A Minibinder for a Ribosomal Subunit Interface Protein

A tyrosine, with its broad ring and hydrogen-bonding hydroxyl, marks this site on the target, a ribosomal subunit interface protein. A phenylalanine lies nearby, and charged side chains surround the pair. The binder has 66 residues and meets the site with two helices. All structures and binding effects here come from computer prediction, not from experiment.

Target sequence: MQVIVESKNLEVTKAIREFAEKQARKLSKLSGRITRIRLFLETIPKKRNDPHANTVTYEVEVPGKNVVITSKAVDMYEAIVAATNTAARRMRKQFEKKITKRRSKIEEE

Starting binder: QNNSPESDRADIRWITVVIRRVRRRRARRAAAAGGNPSPEAREADRNDRDALRILIEILTKLLAAQ

Backbone model:
Amino acid sequence: MQVIVESKNLEVTKAIREFAEKQARKLSKLSGRITRIRLFLETIPKKRNDPHANTVTYEVEVPGKNVVITSKAVDMYEAIVAATNTAARRMRKQFEKKITKRRSKIEEE
Amino acid sequence: QNNSPESDRADIRWITVVIRRVRRRRARRAAAAGGNPSPEAREADRNDRDALRILIEILTKLLAAQ
């Protein structure tokens, strides 16, 4: 699984990069089918204490489909946490639906 | 890429704030669940626990470099 961290108008410190990469890698434990995760980090420097000032966009690549999640927060660490939590919930629900559909199809046959 | 000492100190300050905030969030979630959290609450707590572990690891590295 490949993890890519990108930014446009943010200095990505070693601490931010390490946190983002490690947070993203925990998603691989939810599914072995994830092939790539891209994180896009953006900050709007003119807005202090704005709960929307920091944006993290997760692109989670799974064979046959990509999942895109965007979260905003007052600081970049919280934005990364929020985006990771949302992505995990989204993927867990999708995998649960897939398993249920397979079971129902088998039972009908 | 190495960051400046000022950048490292700013990261230490922000990570410390985030750690405190995440711990408080976990405590509030646990209190609201009353000892029987929903699957969604368990997932959220697991994610916060993992974030906390990573933040503490990074903070430890930054402090050791000071």

Every swap is in the binder, and each mutant is compared with the working design, the best one so far.

What does V18R/L55F, a swap in each helix, do? Predicted affinity is lower. R18 gives up the valine's packing on target Y77 and forms a salt bridge with target D75, while F55 keeps the leucine's partners, target F19 and Y77. The new charge pair may not repay the lost nonpolar contact, but either swap could be responsible.

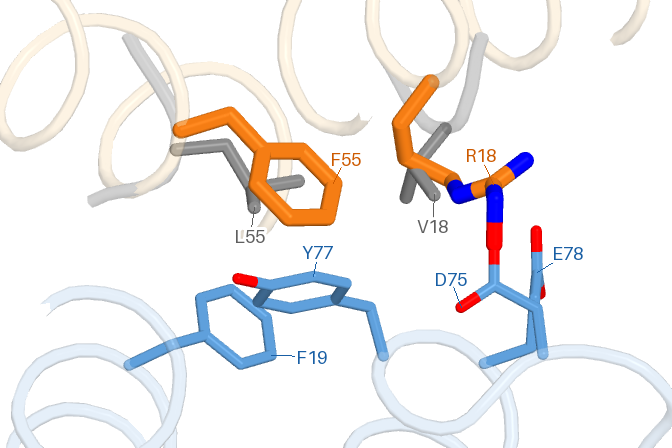
V18R/L55F near target F19, D75, Y77 and E78, with old side chains gray, new ones orange and target residues blue. These views use one predicted model apiece and draw its polar contacts as dashes; the text goes by what most predictions agree on, which may be fewer bonds.

How does E43D/L55A in the second helix fare? It is computed to be favorable and becomes the working design. The shorter D43 keeps the salt bridge to target R92 and also packs against it. A55 loses target Y77 and only grazes F19, while binder D11 gains a hydrogen bond to Y77. These polar contacts may offset the lost packing.

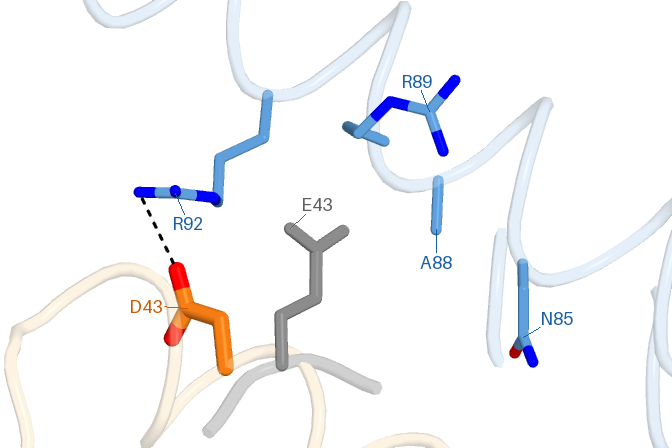
E43D with target N85, A88, R89 and R92.

What follows from D11F/I15V in the first helix? Predicted affinity is far lower, and the binder has no reliable placement. D11 had hydrogen-bonded to target T13 and Y77, which phenylalanine's side chain cannot do. Valine also offers less surface than I15, which lay against Y77.

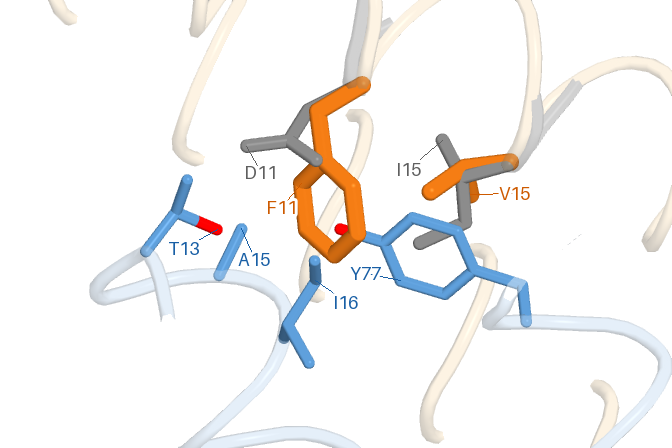
D11F/I15V laid onto the earlier design's pose, with target T13, A15, I16 and Y77.

What about N47V/A51E, a turn apart in the second helix? The pair is computed to be strongly unfavorable, with no trustworthy pose. N47 had only brushed target N85 and A88, and A51 target F19 and Q23. Such light contacts explain little, though a charge beside the F19 ring could be costly.

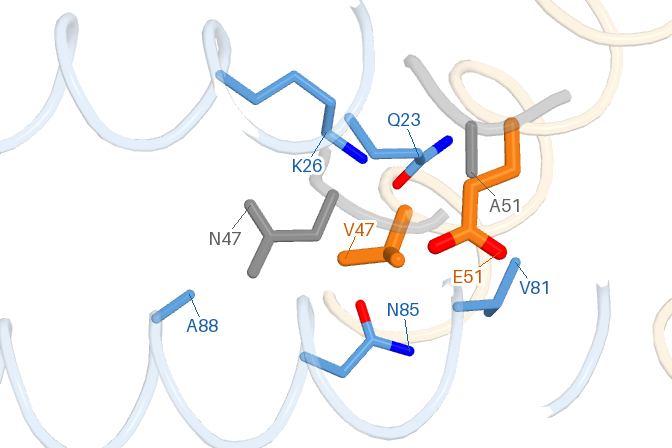
N47V/A51E with target Q23, K26, V81, N85 and A88.

How does R21N/E40I compare? Predicted affinity is much lower, and the binder sits differently. R21 had formed a salt bridge with target E78, whereas N21 hydrogen-bonds to target D75 and packs on Y77. Position 40 makes no steady contact either way, so the lost charge pair is the likelier cause.

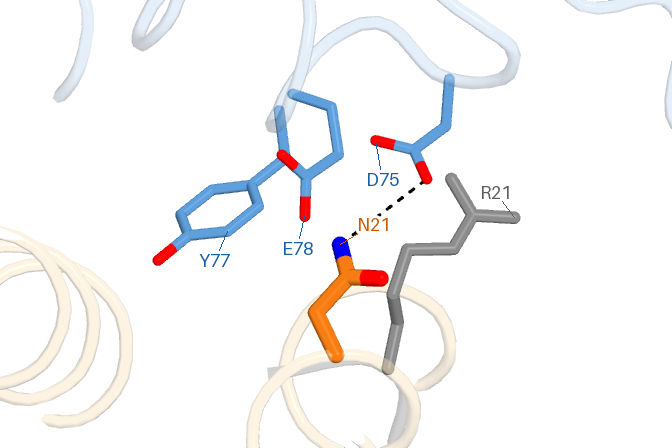
R21N with target D75, Y77 and E78, the old binder laid onto the new pose.

What is the effect of I15D/A51K? It is computed to be highly unfavorable, and the model cannot place the binder with confidence. Aspartate puts a charge where I15 packed on target Y77, and lysine puts a long charged chain where A51 skimmed target F19. Either could disturb the nonpolar center of the interface.

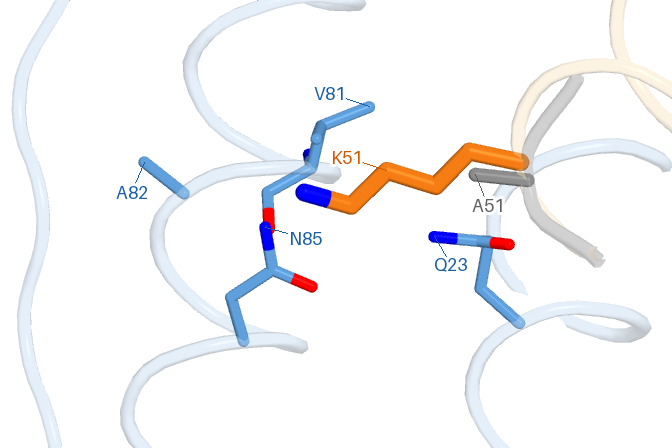
A51K laid onto the earlier design's pose, with target Q23, V81, A82 and N85.

Where does W14Q/R53E lead? Predicted affinity is higher, and both swaps enter the working design. W14 lay against target D75 and Y77, and the smaller Q14 retains the Y77 contact. R53 had no steady partner, but E53 just reaches target K26, whose positive charge should suit an acid. Binder E40 also gains a salt bridge to target R92. Neither swap can be credited alone.

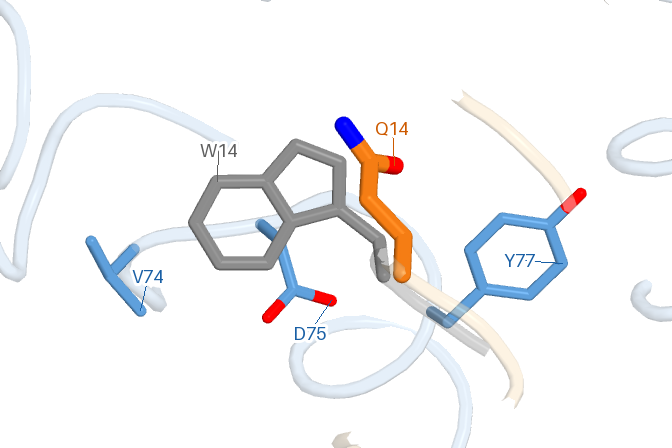
W14Q with target V74, D75 and Y77.

What happens with Q14M/I54F? The mutant is computed to be unfavorable. M14 packs on target D75 as well as Y77, and F54 adds target K26 to the isoleucine's partners, F19, K22 and Q23. The contacts do not explain the decline: touching more of the target need not mean fitting it better.

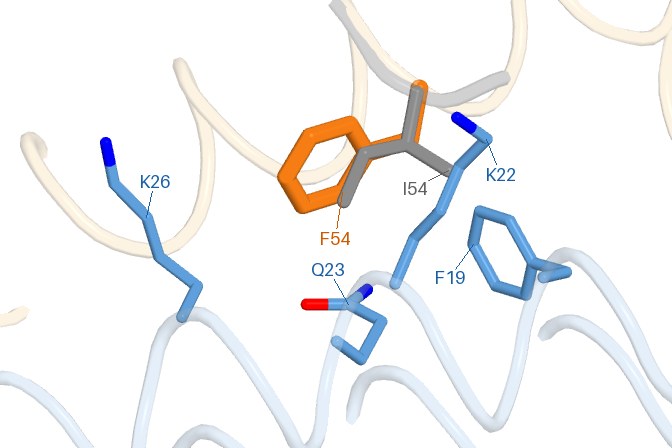
I54F with target F19, K22, Q23 and K26.

And A51L/K61N? Predicted affinity is lower. L51 packs on target F19 and V81, which alanine hardly reached, but N61 cannot keep the lysine's salt bridge to target E18. Binder D11 also loses its hydrogen bond to target Y77. Those losses may outweigh the added packing.

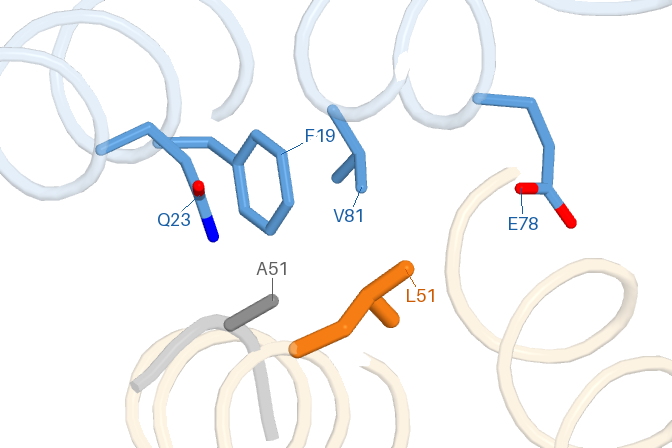
A51L with target F19, Q23, E78 and V81.

What comes of D11Y/E57Q? The combination is computed to be very unfavorable, leaving no dependable pose. A bulky ring replaces the small acid that bonded to target T13 and Y77, and neutral glutamine removes the charge that E57 paired with target K22. Both aromatic swaps at position 11 have now accompanied a lost pose, though neither came alone.

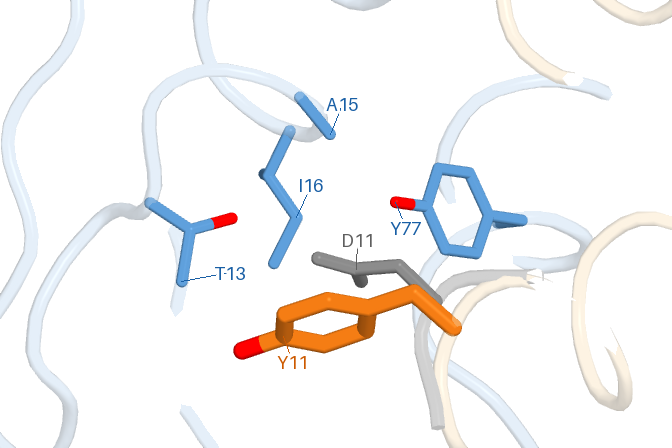
D11Y with target T13, A15, I16 and Y77.

How does P39Y/L62E, at opposite ends of the second helix, turn out? Predicted affinity is far lower. Y39 trades the proline's glancing contact with target R92 for a hydrogen bond to target E96, and binder E40 loses its bridge to R92. E62, like the leucine, only skims target A15. These small changes hardly account for so large a drop, although replacing proline might alter how the helix begins.

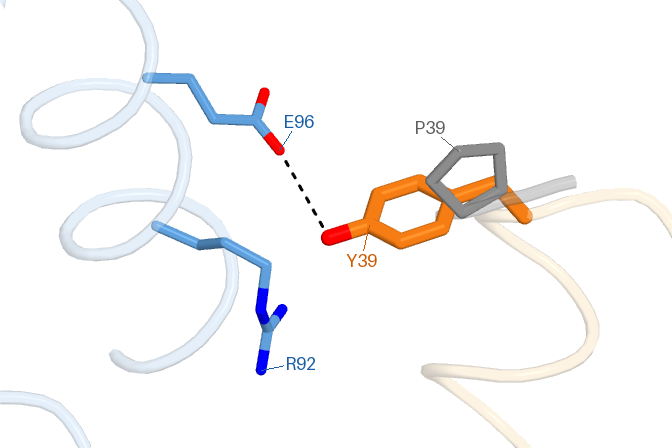
P39Y with target R92 and E96.

What does I54T/E57S change? It is computed to be strongly unfavorable. T54 still packs on target F19 and K22 and now hydrogen-bonds to Q23, but it offers less nonpolar surface. S57 loses the salt bridge to target K22, and the bridge from binder E40 to target R92 goes too. The new hydrogen bond seems a poor exchange.

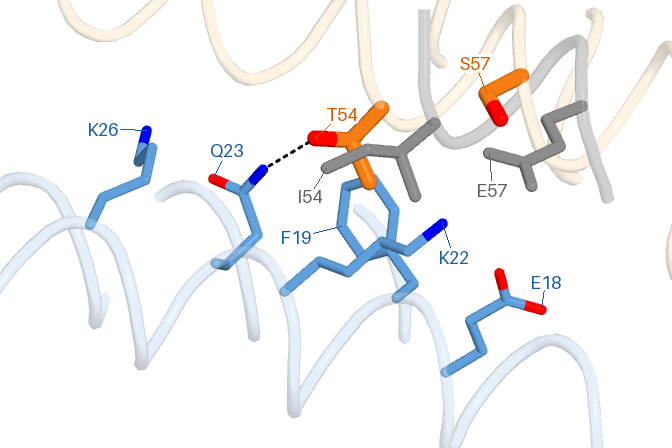
I54T/E57S with target E18, F19, K22, Q23 and K26.

What is the result of R25V/L62F? Predicted affinity is much lower, and no convincing pose emerges. R25 had lightly touched target E78, V81 and N85, and L62 target A15, so the contacts offer little explanation. Losing a positive charge near E78 may matter, as may the added bulk at 62.

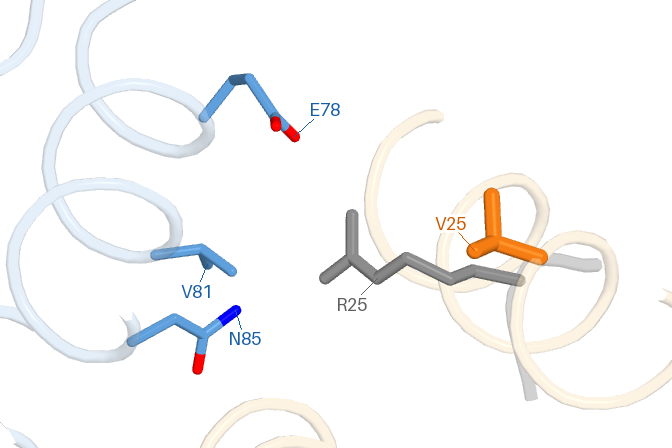
R25V laid onto the earlier design's pose, with target E78, V81 and N85.

How does D11E/I15V perform? It is computed to be unfavorable. E11 keeps the hydrogen bonds to target T13 and Y77 but no longer packs on A15 or Y77, while V15 still rests on Y77. D11F/I15V, made on an earlier working design, fared far worse with the same valine, which suggests that an acid suits position 11 better than a ring.

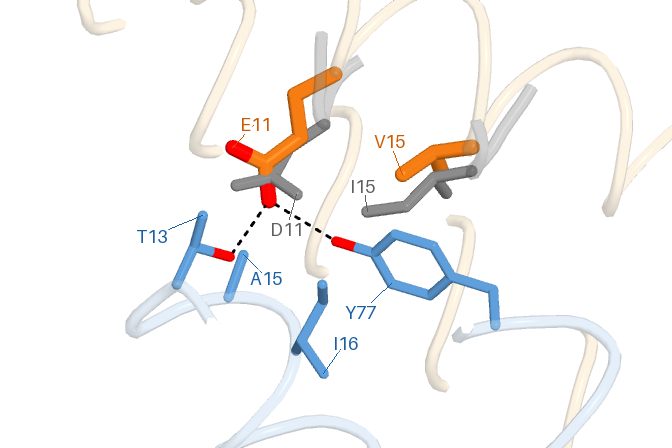
D11E/I15V with target T13, A15, I16 and Y77.

What about D43E/A55L, which restores two starting residues? Predicted affinity is higher, and this becomes the working design. E43 keeps the salt bridge to target R92, and L55 again packs on target F19 and Y77. Binder D50 gains a bridge to target K26, while binder E40 loses its own to R92. The opposite swaps were favorable earlier, so the preference may depend on Q14 and E53, or may reflect variability in the predictions.

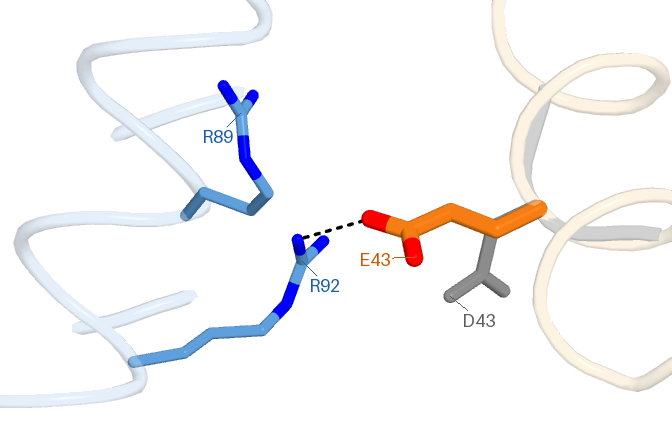
D43E with target R89 and R92, the old binder laid onto the new pose.

What does R25Y/I54E do? The pair is computed to be highly unfavorable. R25 had formed a salt bridge with target E78, but Y25 finds no steady partner, and binder R21 loses its bridge to target D75. E54 hydrogen-bonds to target Q23 but brings a charge against F19. Both a weakened charge network and a more polar core are plausible causes.

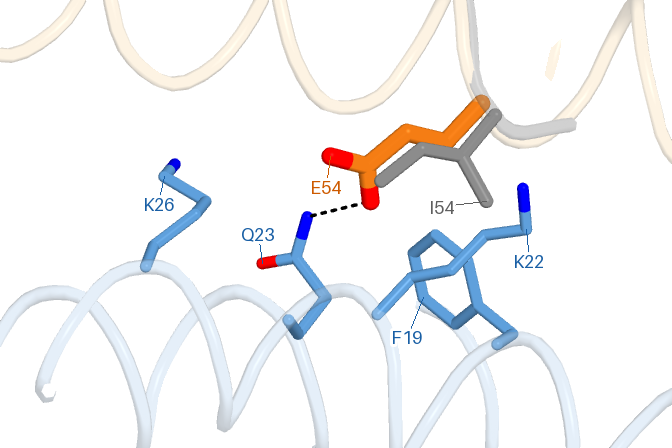
I54E with target F19, K22, Q23 and K26.

The best design overall is the one produced by D43E/A55L. It differs from the start only by W14Q/R53E, yet its predicted affinity is far higher, and its interface is modelled with confidence.

Final binder: QNNSPESDRADIRQITVVIRRVRRRRARRAAAAGGNPSPEAREADRNDRDALEILIEILTKLLAAQ

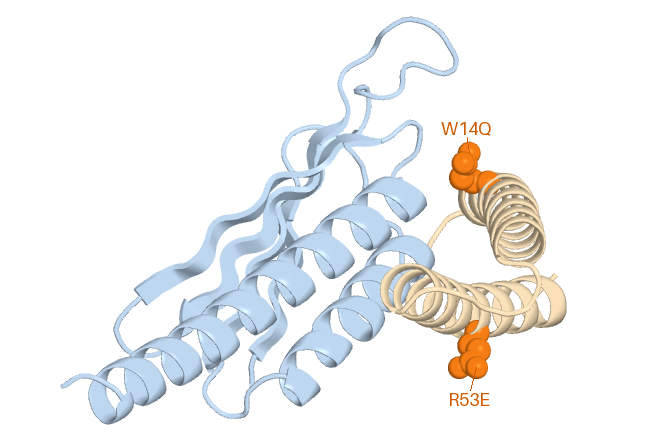
The final complex, with the target pale blue, the binder pale orange and side chains that differ from the start as orange spheres.

So what does this target want? The predictions favor aliphatic side chains over its two rings: binder I15 and V18 on target Y77, I54 and I58 on target F19, and L55 on both, although alanine also served at 55. Beside this core they favor a small acid at binder position 11, bonding to target T13 and Y77, and the pairing of Q14 with E53.

Around the rim, the predictions favor complementary charges. Binder R21 and R25 face the target's acidic D75 and E78, and binder K61 pairs with target E18. Acids at binder positions 43, 50 and 57 meet target R92, K26 and K22, respectively.

Since swaps always came in pairs, the warnings are inferences. The predictions argue against rings at binder position 11, charges at 15 or 51, polar or aromatic replacements for I54, and neutral residues at 21, 25, 57 or 61. Even the lightly engaged P39 and L62 call for caution, because every mutant that changed them had much lower predicted affinity.